Biochemist: The target is a SpoIIAA-like protein from Thiomicrorhabdus: MGFTLHRDDENNLLHAHYEKETSYQDRIDLLDQLIEVLKIQPMMNVLINVSEAESHMSDDEQLEYGKRLARHAHYFLRNKTAIVKKHHNPHPFILVSAYAEGLDSIVEFSKVTEALAWINGEIS

The starting nanobody, numbered sequentially rather than by an antibody scheme, is: QVQLQESGGGLVQAGGSLRLSCAASGSIGIIDRMGWYRQAPGKQREFVAISIGGSTGSAGSVKGRFTISRDNAKNTVYLQMNSLEPEDTAVYYCNVRDGGRRYWGQGTQVTVSA

Structural biologist: All structures and binding effects here are computed predictions, not measurements.

Biochemist: Does R33H/R97K/G100P strengthen binding to the target?

Structural biologist: Yes, predicted binding is much stronger, and this becomes the current lead. In CDR1, H33 keeps arginine's hydrogen bond and packing with target Y99 and adds a bond to E108. In CDR3, K97 trades contacts with target V107 and S124 for hydrogen bonds to Y99 and the backbone of D104 and I106. Where glycine hardly reached the target, P100 lies against V107, F109, W118 and S124, a largely nonpolar patch that plausibly suits its ring. Binder R102 also gains a backbone bond to target D104. No single swap can claim the credit.

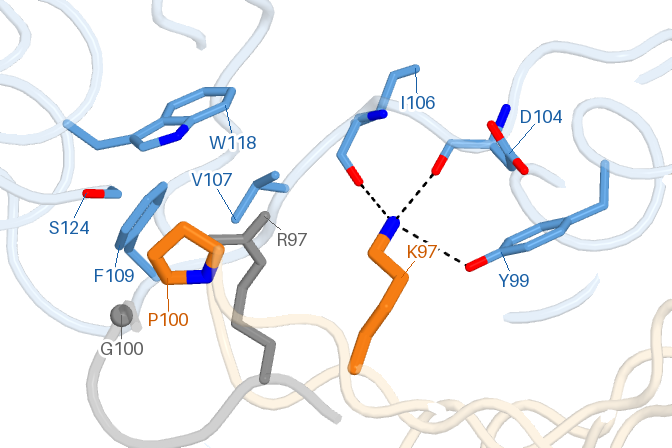
R97K and G100P near target Y99, D104, I106, V107, F109 and W118, with old side chains gray, new ones orange and target residues blue. Dashes in these pictures mark polar contacts in a single prediction; the text goes by what most predictions agree on, which may be fewer bonds.

Biochemist: How does I52L/S55G/S58R/R102K compare with the current lead?

Structural biologist: It probably underperforms badly, with no reliable complex predicted. In the lead, CDR2's I52 fits against target P92, L95, V96 and Y99, S55 meets P92 and F93, and CDR3's R102 forms a salt bridge with D104. Disturbing these could be costly, but there are no dependable new contacts to interpret.

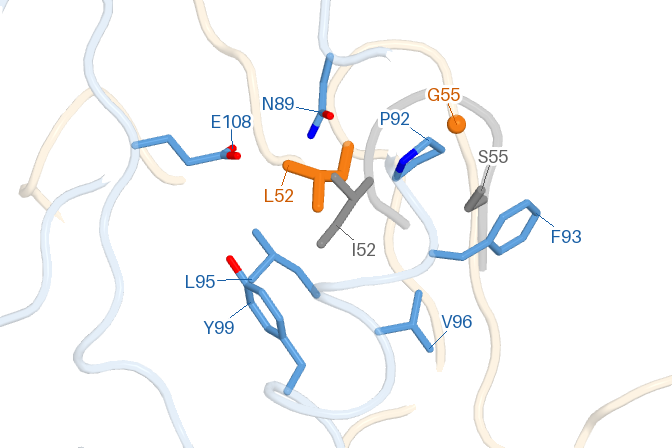
I52L and S55G beside target P92, F93, L95, V96 and Y99.

Biochemist: Does I30E/S58D/R102K reduce affinity?

Structural biologist: Yes, predicted affinity falls. In CDR1, E30 only grazes target H87, where isoleucine packed, while D58 remains as peripheral as serine. K102 loses arginine's salt bridge and backbone bond to target D104, and binder K97 loses its backbone bonds too. Retaining the positive charge evidently doesn't preserve that network here.

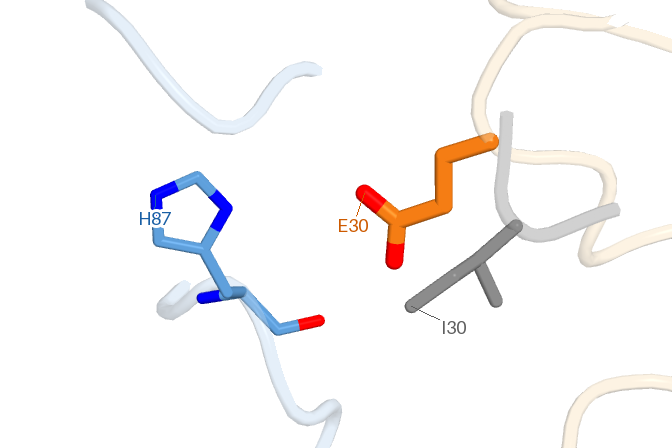
I30E beside target H87.

Biochemist: How does D32I/I52A/T56N/G99S alter the interaction?

Structural biologist: The predicted interaction is greatly diminished, with no credible placement for the binder. Removing D32's charge near target E108 might sound helpful, but alanine at binder position 52 offers little to cover the nonpolar surface around target L95 and V96. That is one possible cause among these swaps.

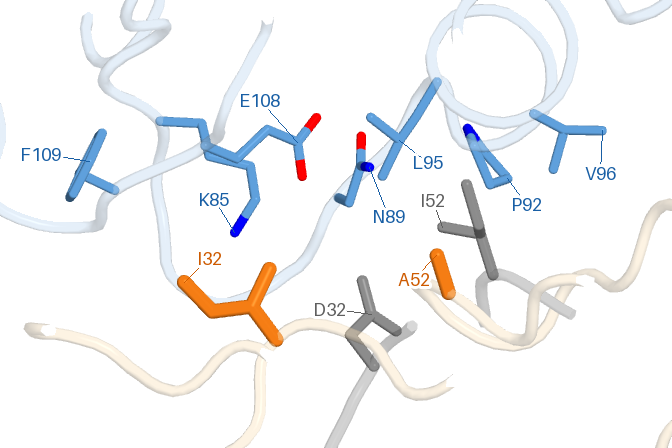
I52A and D32I near target P92, L95, V96 and E108.

Biochemist: Does H33W strengthen binding?

Structural biologist: No, predicted binding is far weaker, and the model settles on no convincing arrangement. Histidine lay against target Y99 while hydrogen-bonding to it and E108. Tryptophan is probably too bulky, and its lone ring nitrogen cannot easily reproduce that bonding.

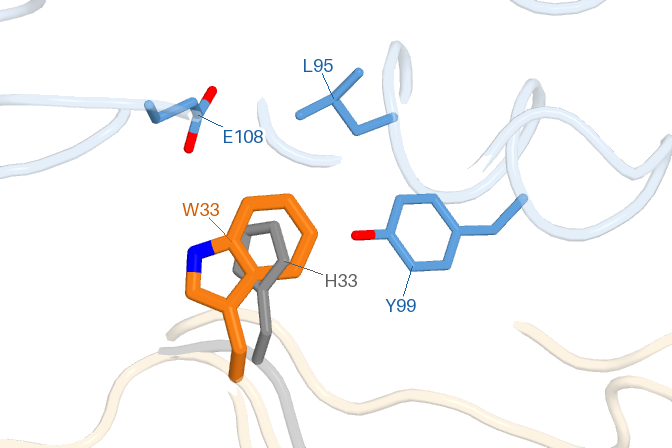
H33W beside target L95, Y99 and E108.

Biochemist: How does G54R measure up?

Structural biologist: It probably outperforms the current lead, and replaces it. This CDR2 glycine had no lasting contact. Arginine forms a salt bridge with target D59 and rests against P92 and F93, so its charged tip and long hydrocarbon stem both seem useful. Binder D32 also gains a hydrogen bond to target N89.

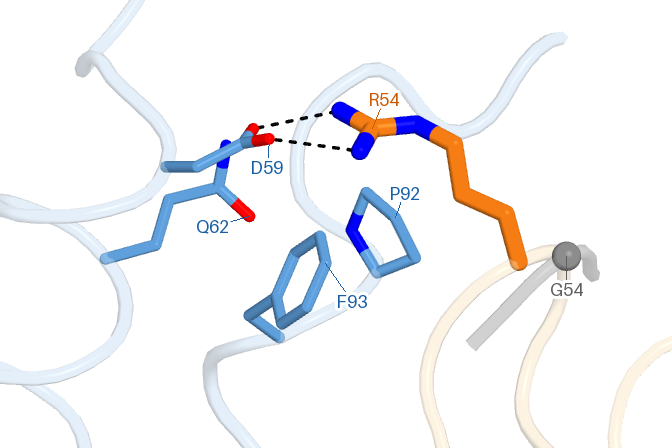
G54R with target D59, Q62, P92 and F93.

Biochemist: Does G53Y/R54L/T56Y/A59V lower affinity?

Structural biologist: Yes, sharply, in the prediction. The binder shifts position. Its Y53 reaches target H88, but L54 gives up the D59 salt bridge and the packing against P92 and F93, while Y56 and V59 make only glancing contacts. Binder S55 also leaves target F93. The added CDR2 bulk apparently fails to replace what is lost.

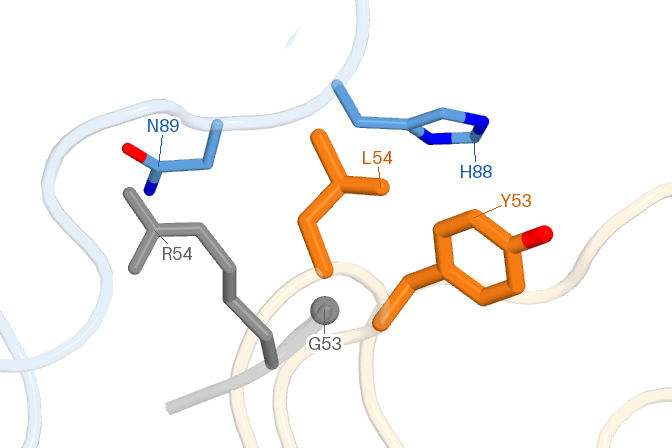
R54L and G53Y near target H88 and N89, with the old binder laid onto the new pose.

Biochemist: What does I31D/G53L/S55A/S58Y do to the interaction?

Structural biologist: The predicted interaction is enhanced, making this the current lead. In CDR1, D31 replaces an unengaged isoleucine, forming a salt bridge with target K85 and a hydrogen bond to H88, which binder I30 now also touches. L53 covers target N89 and P92, which glycine could not. A55 gives up serine's bond to the P92 backbone but adds V96 to its nonpolar contacts. Y58 stays marginal. The combination gains despite losing hydrogen bonds from binder D32 to target N89 and from binder K97 to target Y99.

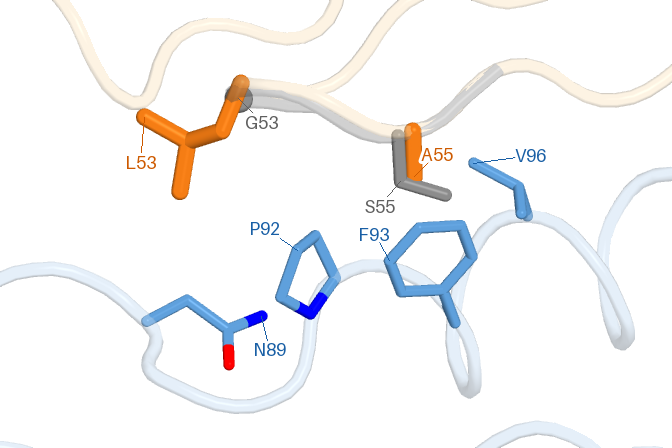
S55A and G53L with target N89, P92, F93 and V96.

Biochemist: Does H33F tighten binding?

Structural biologist: No, computed binding is much weaker. Phenylalanine still lies against target Y99 but cannot make histidine's hydrogen bonds to Y99 and E108. Nearby, binder D31 loses its polar links to target K85 and H88. Together with tryptophan, this suggests the position needs a compact polar ring, and that aromatic character alone is insufficient.

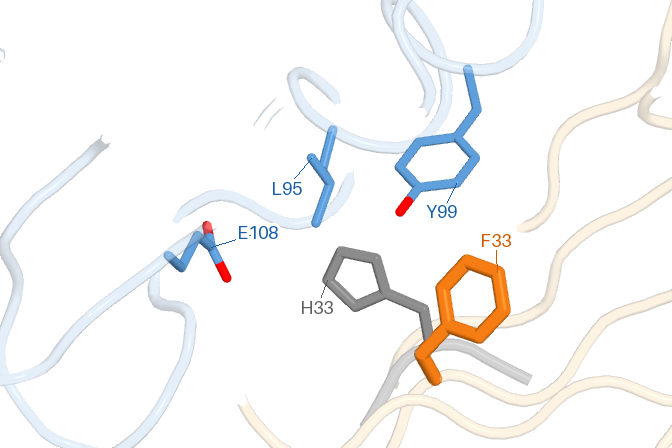
H33F beside target L95, Y99 and E108.

Biochemist: How does D31M/R54Y/G99A/R102N fare against the current lead?

Structural biologist: It probably falls far short. M31 and N102 lose their hold on the target, including the salt bridges to K85 and D104. Y54 still covers target P92 and F93 but has no charge for D59. A99 barely changes the local contact. Losing these charge pairs together is the likely explanation.

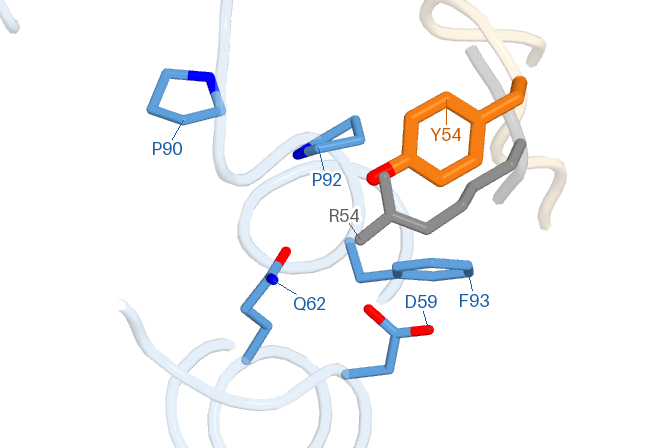
R54Y near target D59, P92 and F93.

Biochemist: Does I30P reduce affinity?

Structural biologist: No, predicted affinity stays about the same, and the lead keeps isoleucine. Proline rests against target H88 as isoleucine did, suggesting that either nonpolar shape serves at this spot.

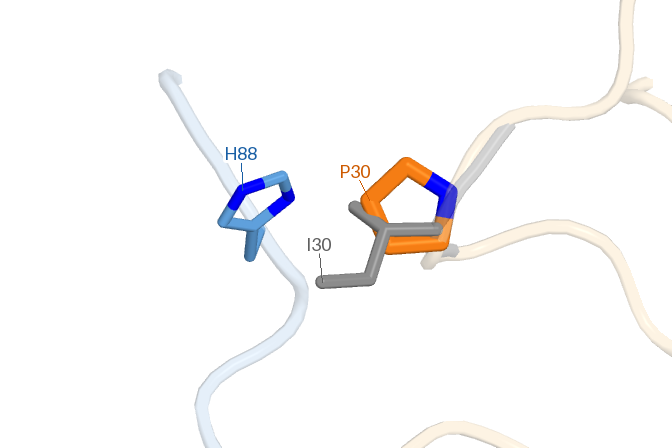
I30P beside target H88.

Biochemist: How does A55V change the interaction?

Structural biologist: It is diminished in the prediction. Valine touches target P92, F93 and V96 just as alanine did, but neighboring binder R54 loses its packing against P92 and F93. The branched side chain may crowd arginine away without reaching anything new.

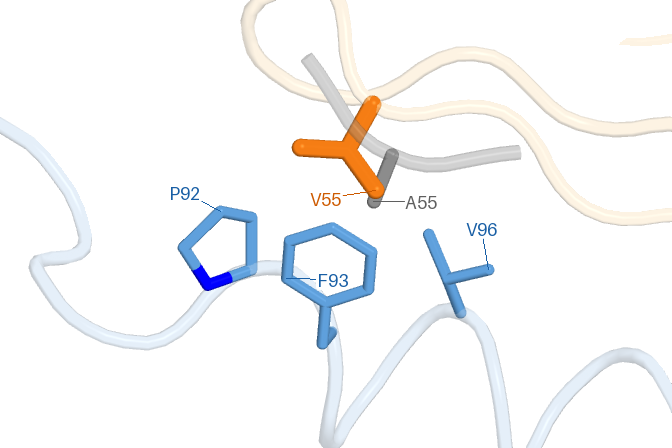
A55V with target P92, F93 and V96.

Biochemist: Does G99E strengthen binding?

Structural biologist: No, modelled binding gets weaker. This CDR3 glycine only brushed target V107 and E108, whereas glutamate presses against E108, bringing like charges together. Binder P100 loses target V107, D31 loses its bond to target H88, and L53 leaves target N89. Repulsion or crowding could explain this loosening.

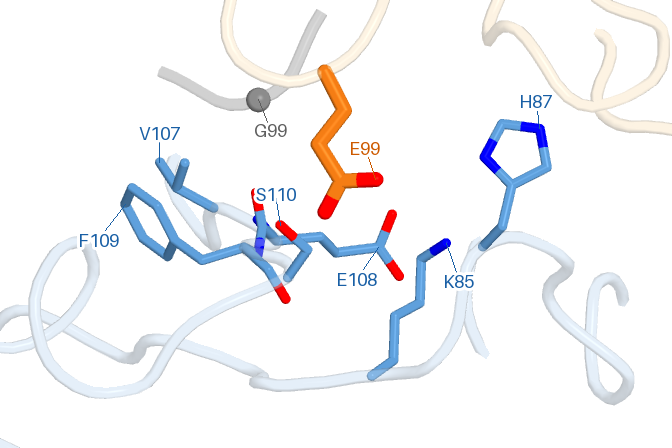
G99E near target K85, V107, E108 and F109.

Biochemist: How does I50G/G57N/G99S/R102Y compare with the current lead?

Structural biologist: It probably does far worse, and no trustworthy binding geometry emerges. Glycine removes the CDR2 isoleucine that covered target V96 and Y99, and tyrosine cannot make arginine's salt bridge to D104. Either could matter, as could replacing the glycines at binder positions 57 and 99.

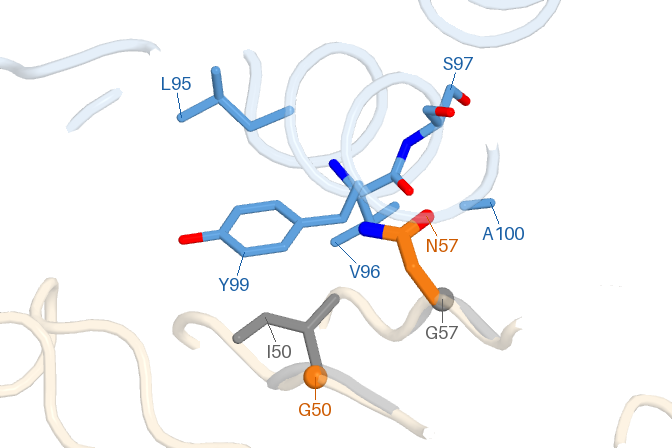
G57N and I50G near target V96, Y99 and A100, with the variant laid onto the earlier design's pose.

Biochemist: Does I52Y/R54T/A55V/K97H cost affinity?

Structural biologist: Yes, predicted affinity drops steeply. Y52 gains hydrogen bonds to target N89 and E108 but abandons L95 and Y99. T54 loses arginine's contacts, and H97 engages target Y99 instead of the D104 and I106 backbone. V55 keeps alanine's partners, though that swap was unfavorable alone. The new bonds apparently cannot compensate for the established contacts that disappear.

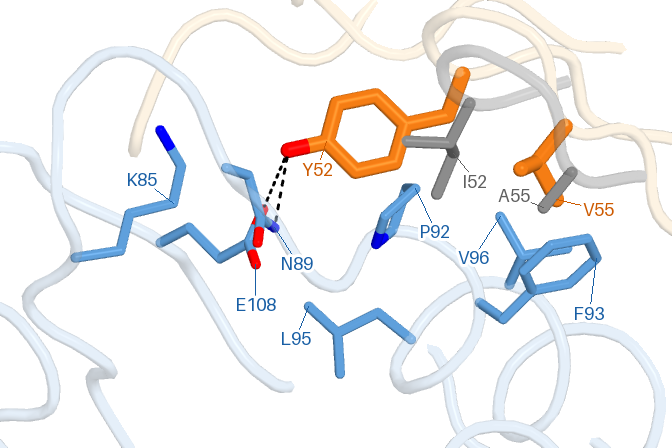
I52Y and A55V near target N89, P92, F93, L95, V96 and E108.

Biochemist: How does G29S/D32A/L53G affect the interaction?

Structural biologist: Its predicted strength is essentially unaltered, so the lead stands. Binder positions 29 and 32 lack steady contacts before and after. G53 gives up leucine's packing against target N89 and P92, and binder D31 picks up N89 while losing its bond to H88. The contacts don't fully explain the tie, but L53 seems dispensable in this combination.

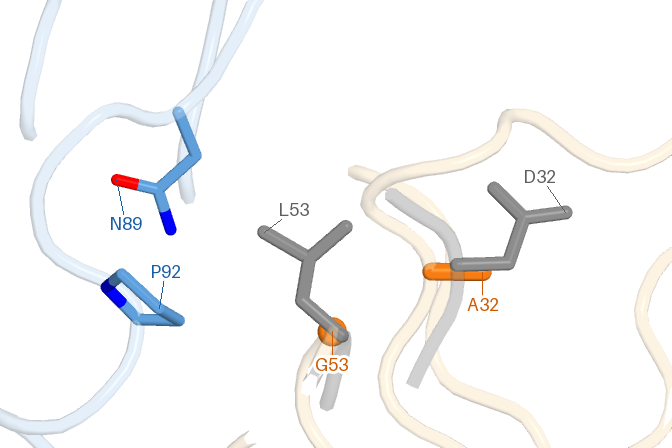
L53G and D32A near target N89 and P92.

Biochemist: Which design is best overall?

Structural biologist: The variant combining R33H/R97K/G100P, G54R and I31D/G53L/S55A/S58Y. It is predicted to bind far better than the start, with a confidently modelled interface: QVQLQESGGGLVQAGGSLRLSCAASGSIGIDDHMGWYRQAPGKQREFVAISILRATGYAGSVKGRFTISRDNAKNTVYLQMNSLEPEDTAVYYCNVKDGPRRYWGQGTQVTVSA

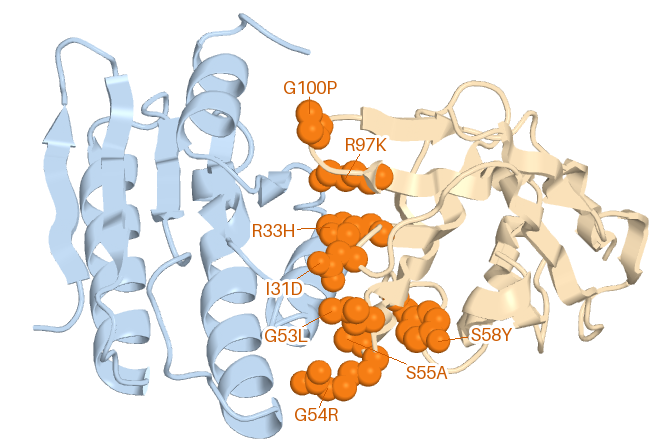
The whole final complex, with the target pale blue, the binder pale orange and side chains that differ from the start shown as orange spheres.

Biochemist: What does this target want from a binder?

Structural biologist: The predictions favor a close nonpolar fit along the target helix bearing P92, F93, L95, V96 and Y99. Binder F47, I50, I52 and a small A55 supply it, while P100 covers target V107, F109 and W118. Binder H33 provides a compact polar ring between target Y99 and E108.

Around that core, they favor complementary charges: binder D31 for target K85, R54 for D59, and R102 for D104. Binder K97 donates hydrogen bonds to the target backbone at D104 and I106, and framework Y37 bonds to D104. Binder position 30 accepts isoleucine or proline, and 29, 32 and 53 appear more forgiving than the core.

The predictions argue against phenylalanine or tryptophan at binder position 33, valine at 55 and glutamate at 99. Every variant replacing I50, I52, R54 or R102 also fares worse, though always alongside other swaps, so keeping those residues is the cautious choice.